# Designing a nanobody against an antibiotic biosynthesis monooxygenase

The target is an antibiotic biosynthesis monooxygenase from Actinomycetota, possibly one domain of it: MVIIAGTIQMDPDKVADAMPAIVALMTATWAEDGCIDYVLSADPVRAGGIRIFEKWESDEALAAHMKAPHMAEFQQKAGDFGITAMSVERFDGATASKLI

The starting nanobody, numbered sequentially along its chain: AVQLQASGGGFVQPGGSLRLSCAASGFTFFLYGMGWFRQAPGKEREFVSAITNDGSSTYYADSVKGRFTISRDNSKNTVYLQMNSLRAEDTATYYCARGSLFPLGFFPDPELYNVWGQGTQVTVSS

This is the structural model for those sequences.
Amino acid sequence: MVIIAGTIQMDPDKVADAMPAIVALMTATWAEDGCIDYVLSADPVRAGGIRIFEKWESDEALAAHMKAPHMAEFQQKAGDFGITAMSVERFDGATASKLI
Amino acid sequence: AVQLQASGGGFVQPGGSLRLSCAASGFTFFLYGMGWFRQAPGKEREFVSAITNDGSSTYYADSVKGRFTISRDNSKNTVYLQMNSLRAEDTATYYCARGSLFPLGFFPDPELYNVWGQGTQVTVSS
């Protein structure tokens, strides 16, 4: 299982305008084979901050996601979001244990 | 318009050195990883080197490791390839390419690069 976690910082004034593209990306990604979880959400504290959290069954599923048409579409639209920083990490070999 | 302009190619003898530059415009350069690819006549385009958006990590094809060095200057919107100890098999058109916003360790795959420069010719001949 592969975990992706990180942040995007964008212009706070552009978050609302970016949200339809973010929702479209998440919705299309949930239909992908091997997508366990995929979230891009506004940070409730940091204006313009977007929190990234993804769970993938395998490297192959993540690789296919990176090549998907909806990823290419989102990346073109992201040029208009006023992104000023991104920090994204991957965690390999993760094992989930339920706490709740 | 998003544009990548590669330059610095030329003719060089085996063992010589060249430094390639790729000037970027029309996008926020420091958000993107960058790569160099090359293509010899009659061959498929092959991965040469890549660098993360902040320059913290670099990657090399085995055939160039130890001889080539990728670097970037985000203040000048430019990525570089220093090529030392050049060999005849390094003869190719060299292309710079812009990676996707989320480069997650798949740097050799050309499908993860969505903007390509015109290329610059490197000819190594004895």

All structures and binding outcomes here are computational predictions, not measurements.

## CDR1 and the middle of CDR3

F30, in the binder's CDR1, rests against target T84. Were the binder to carry F30H, how would it fare relative to the starting design?

Prediction: Likely better, and this mutant becomes the working design. H30 hydrogen-bonds to the backbone of target T84, and binder L31 now leans on T84 too. Histidine probably suits this spot because it keeps a flat ring while adding nitrogens that can pair with a polar backbone.

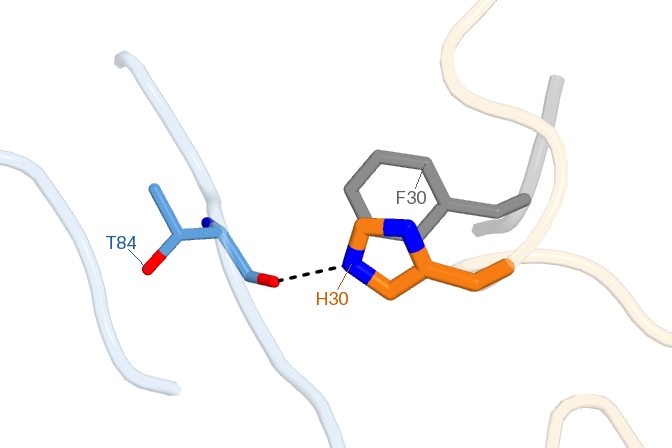
F30H beside target T84, with the old side chain in gray, the new one in orange and the target in blue. Each close-up shows one of several predicted models, with close polar atoms joined by dashes; the text counts only contacts that most of the models share.

In CDR3, binder S100 grazes target M66 and Q75, while binder L104 lies against M66. Does S100Q/L104P outperform the working design?

Prediction: No, it performs about equally, and neither mutation is kept. Q100 hydrogen-bonds to the backbone of target M66 and meets Q75, but P104 only brushes M66. A gain at one position may cancel a loss at the other.

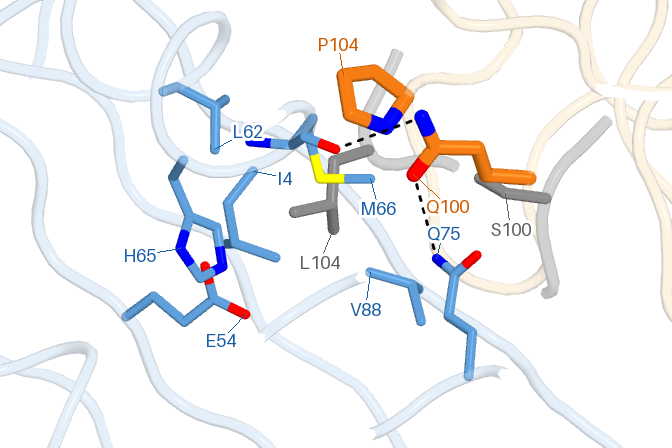
L104P and S100Q among target residues including L62, M66, Q75 and V88.

Binder T28 has no lasting contact with the target, and binder P103 only skims target M66 and M86. What's the verdict on T28K/P103T?

Prediction: Highly favourable, with far better modelled binding, so both mutations are carried forward. K28 hydrogen-bonds to the backbone of target I83, while T103 stays at the fringe of target M66. Lysine's longer reach is a plausible explanation, although removing the proline may also help the loop settle.

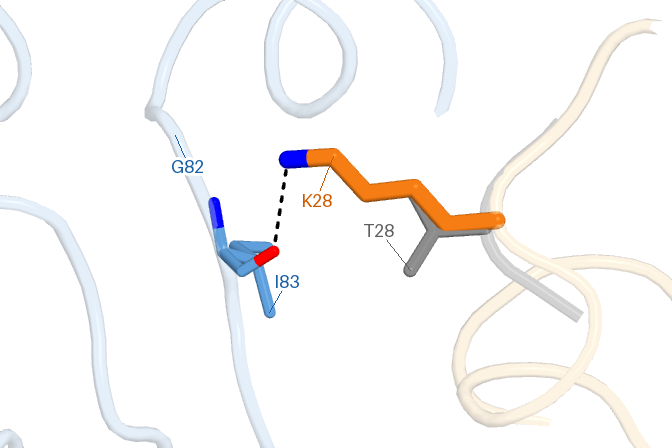
T28K next to target G82 and I83.

## CDR3 and the helix bearing target M66 and K67

Neither F107 nor N114 of the binder steadily touches the target. How would F107Y/N114D fare against the working design?

Prediction: Likely worse, so it is set aside. The new side chains also make no stable contact with the target, leaving the decline unexplained.

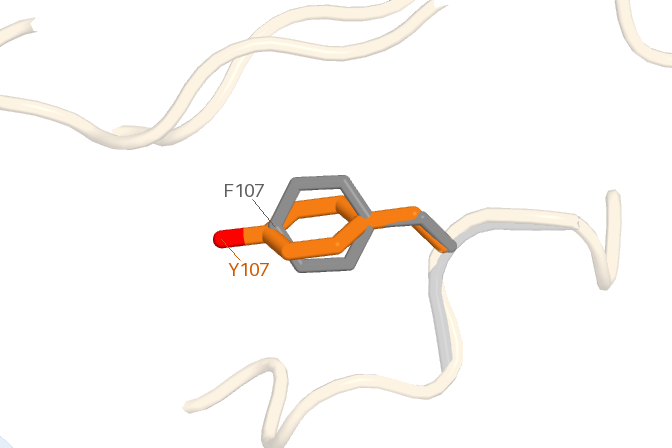
F107Y, with no target residue near enough to draw.

Binder L104 sits against target M66 and V88, whereas binder S57 and P108 have no regular partner. Is S57T/L104T/P108D an improvement on the working design?

Prediction: Yes, and all three mutations are kept. T104 nestles against target I4 and V88, binder F106 gains contact with target D59, and T57 and D108 remain unengaged. The smaller threonine may let the loop seat differently, but its share of the gain is not isolated.

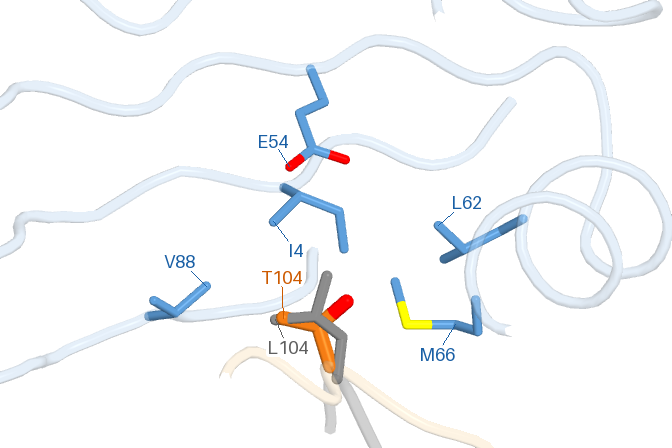
L104T with target I4, E54, L62, M66 and V88.

Binder T103 lightly touches target M66, and binder D109 forms a salt bridge with target K67. What's the verdict on T103H/D109G?

Prediction: Very unfavourable, with much weaker binding expected. G109 loses the salt bridge, H103 merely grazes target V88, and binder F106 comes away from target M66. Losing the charge pair probably hurts, and glycine's flexibility or histidine's bulk could further unsettle the loop.

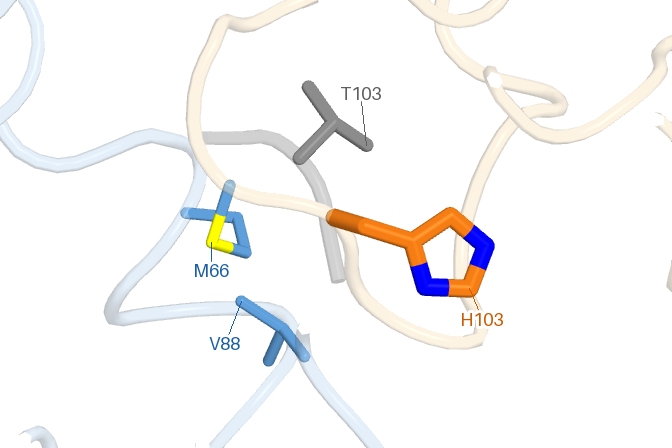
T103H near target M66 and V88.

Binder K28 bonds to the backbone of target I83, binder T104 contacts target I4 and V88, and binder D109 pairs with target K67. How would a K28S/T104I/D109Q mutant compare with the working design?

Prediction: Likely worse. S28 loses the backbone bond, and Q109 offers target K67 a hydrogen bond in place of the salt bridge. Binder I104 and T103 both gain packing against target M66, but binder F102 and F106 let go of target Q75 and D59, respectively. The added packing apparently cannot repay these losses.

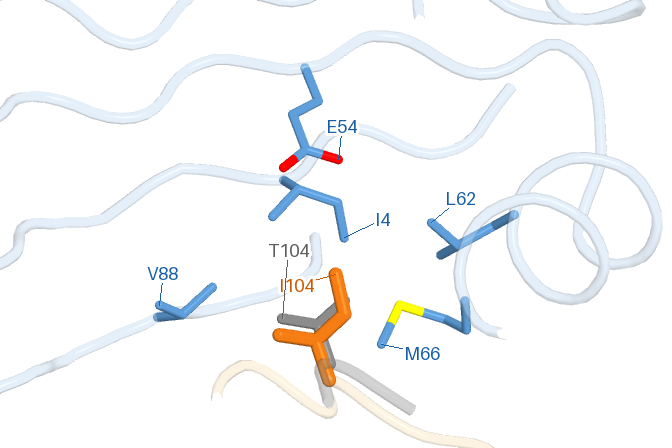
T104I amid target I4, E54, L62, M66 and V88.

Binder T103 makes only glancing contact with target M66. Does T103F alone outperform the working design?

Prediction: No, it underperforms, and threonine stays. The large ring still only skims target M66. It seems to add bulk and hydrophobic surface where the target offers little to bury them against.

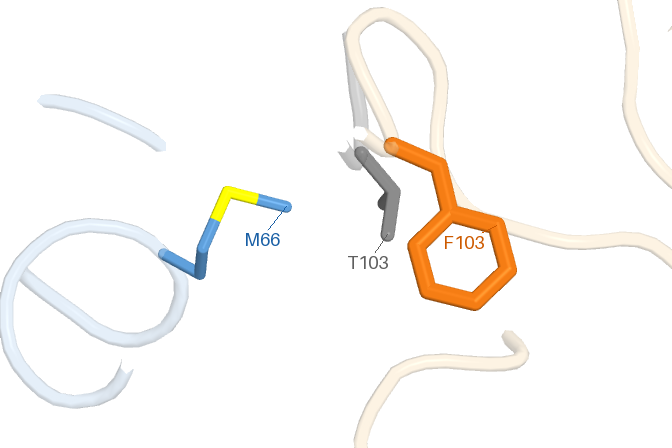
T103F alongside target M66.

Binder L112 rests on target M66 and K67. What's the verdict on L112I?

Prediction: Unfavourable, with weaker computed binding. I112 has no stable target contact, and binder T104 loses its packing against target V88. Isoleucine is as large as leucine but branches closer to the backbone, which suggests that shape matters here beyond simply being hydrophobic.

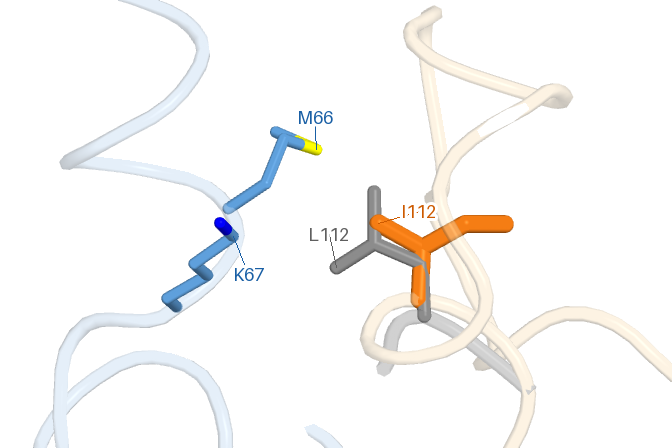
L112I beside target M66 and K67.

## CDR2 and the flanks of CDR3

In CDR2, binder N53 hydrogen-bonds to the backbone of target M86, and binder S56 has no steady partner. Binder T104 lies against target I4 and V88. How would N53Q/S56G/T104L fare relative to the working design?

Prediction: Likely far worse. Q53 only brushes target M86, and G56 stays unengaged. L104 adds contact with target M66, while binder F102 loses target I83. Glutamine's extra carbon may carry its amide out of bonding position, though the other mutations could share the blame.

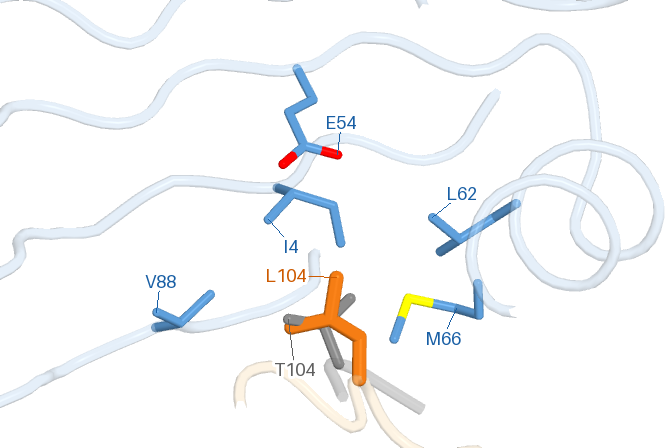
T104L facing target I4, E54, L62, M66 and V88.

Binder G99 and N114, at opposite ends of CDR3, make no persistent target contact. Does G99A/N114D beat the working design?

Prediction: Yes, and it becomes the new working design. Neither A99 nor D114 engages the target, so contacts do not account for the gain. Alanine might stiffen the base of the loop. N114D also appears in the poorer F107Y/N114D mutant, so its own effect is uncertain.

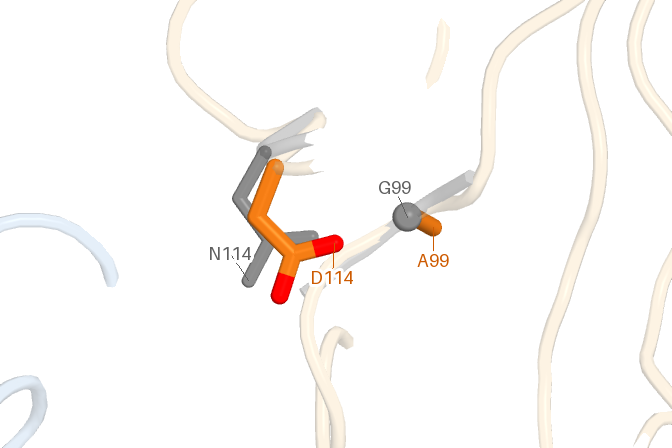
G99A and N114D, with no target residue close enough to show.

Binder N53 bonds to the backbone of target M86, while binder D109 and E111 both form salt bridges with target K67. What's the verdict on N53Y/D109S/E111R?

Prediction: Strongly unfavourable, with far weaker binding expected. Y53 keeps the backbone bond and adds packing against target M86. S109 scarcely reaches target K67, and R111 lies along that lysine and bonds to its backbone. Binder L101 and T103 gain target A78 and M66, respectively, while binder F102 loses target Q75. The likeliest cost is the loss of the salt bridges, with a positive charge now placed beside the lysine.

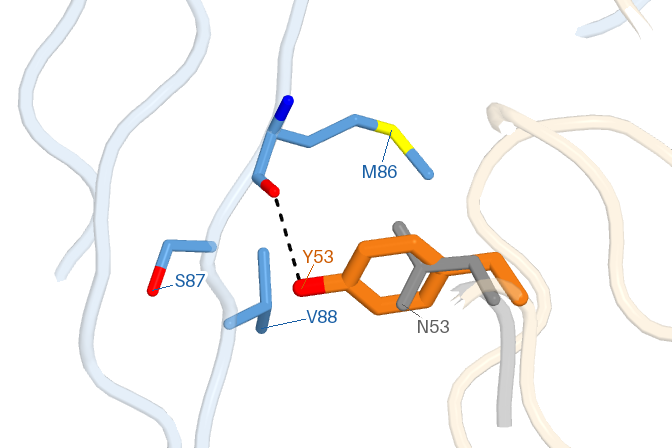
N53Y by target M86, S87 and V88.

## CDR3 and the target's hydrophobic surface

In the current working design, binder T104 only grazes target I4, L62, M66 and V88, and binder F107 has no lasting contact. How would the binder fare with T104P/F107Y?

Prediction: Likely far worse than the working design. P104 sits more closely against target I4, M66 and V88, Y107 remains unengaged, and binder F102 loses target I83. Proline may constrain the loop, yet it is tolerated in S100Q/L104P, where it replaces leucine. F107Y could also contribute, since both mutants carrying it do poorly.

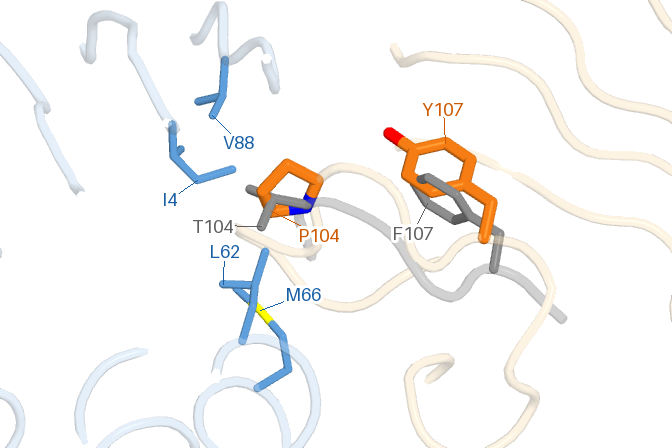
T104P and F107Y, shown with target I4, L62, M66 and V88.

Binder T103 skims target M66, and binder F106 spreads across target D59, L62, A63 and M66. Does T103M/F106M outperform the working design?

Prediction: No, it does worse. M106 retains only target A63 and M66, and M103 still makes little contact. A flexible methionine probably covers this helix face less well than a broad ring, though the larger residue at binder position 103 may also cost something.

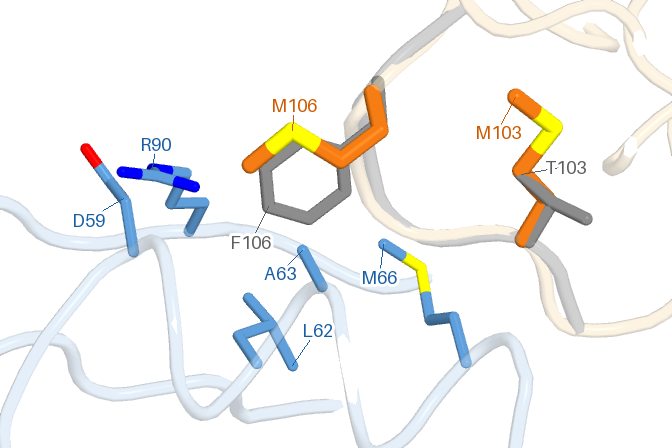
F106M and T103M with target D59, L62, A63, M66 and R90.

Binder T104 lightly touches the patch around target I4 and V88. Binder E111 lies against target K67 and pairs with its charge, and binder L112 rests on target M66 and K67. What's the verdict on T104L/E111W/L112Q?

Prediction: Very unfavourable, with much weaker modelled binding. L104 presses against target I4, M66 and V88, but W111 meets target K67 without a salt bridge, and Q112 only brushes leucine's former partners. Binder L101 gains target A78 as binder F102 loses target Q75. The looser hold around target K67 plausibly outweighs the new packing.

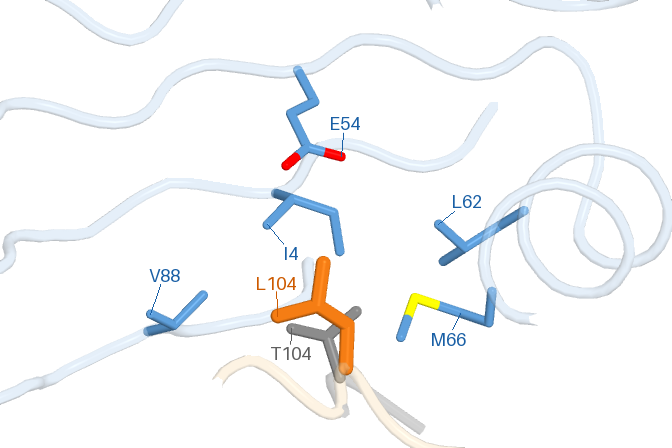
T104L and nearby target I4, E54, L62, M66 and V88.

Binder F102 nests among target I8, F74, Q75, A78, I83 and M86. Binder F106 covers the helix face from target D59 to M66, and binder D109 pairs with target K67. How would F102P/F106Y/D109E fare against the working design?

Prediction: Likely far worse. The mutant cannot be placed reliably on the target, so its contacts are unknown. Proline presumably cannot fill the space the F102 ring occupies, although the effects of the three mutations cannot be separated.

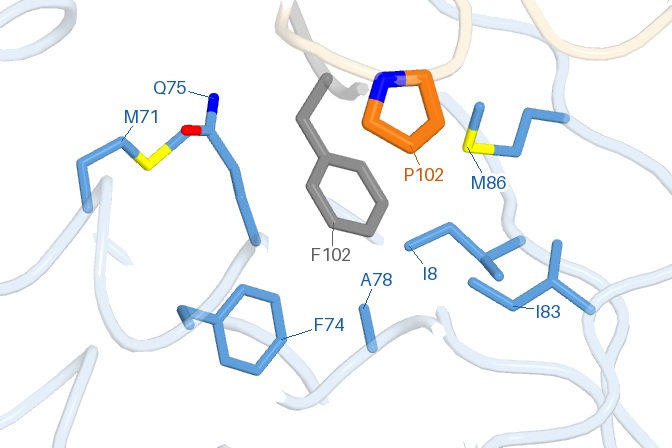
F102P laid onto the earlier design's pose, with target I8, M71, F74, Q75, A78, I83 and M86.

## The interface as a whole

The best design carries T28K/F30H/S57T/G99A/P103T/L104T/P108D/N114D. It has a confidently modelled interface and is predicted to bind far better than the starting nanobody.

Its sequence is: AVQLQASGGGFVQPGGSLRLSCAASGFKFHLYGMGWFRQAPGKEREFVSAITNDGSTTYYADSVKGRFTISRDNSKNTVYLQMNSLRAEDTATYYCARASLFTTGFFDDPELYDVWGQGTQVTVSS

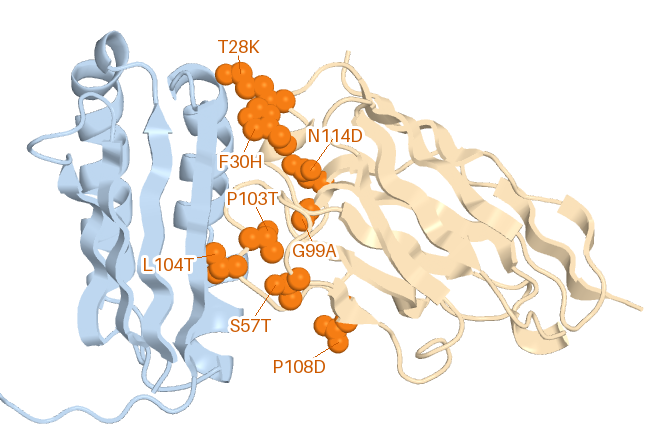
The final complex, with the target in pale blue, the binder in pale orange and side chains that differ from the start as orange spheres.

The predictions favour polar side chains that reach the target's backbone: binder K28 to target I83, H30 to T84, and N53 to M86. In CDR3 they favour hydrophobic packing, with the rings of binder F102 among the residues around target F74 and of binder F106 on the helix bearing target M66. Leucine suits binder position 112, and acidic side chains at 109 and 111 complement target K67. Binder L31 and L101 add further packing, but no mutant tests them.

Threonine fares best in the combinations tried at binder positions 103 and 104, where extra contact does not reliably improve predicted binding. The predictions argue against bulk at 103, isoleucine at 112, replacing the phenylalanines of CDR3, and giving up negative charge beside target K67. Only F30H, T103F and L112I are tested alone, so the other preferences are inferences from combined mutations.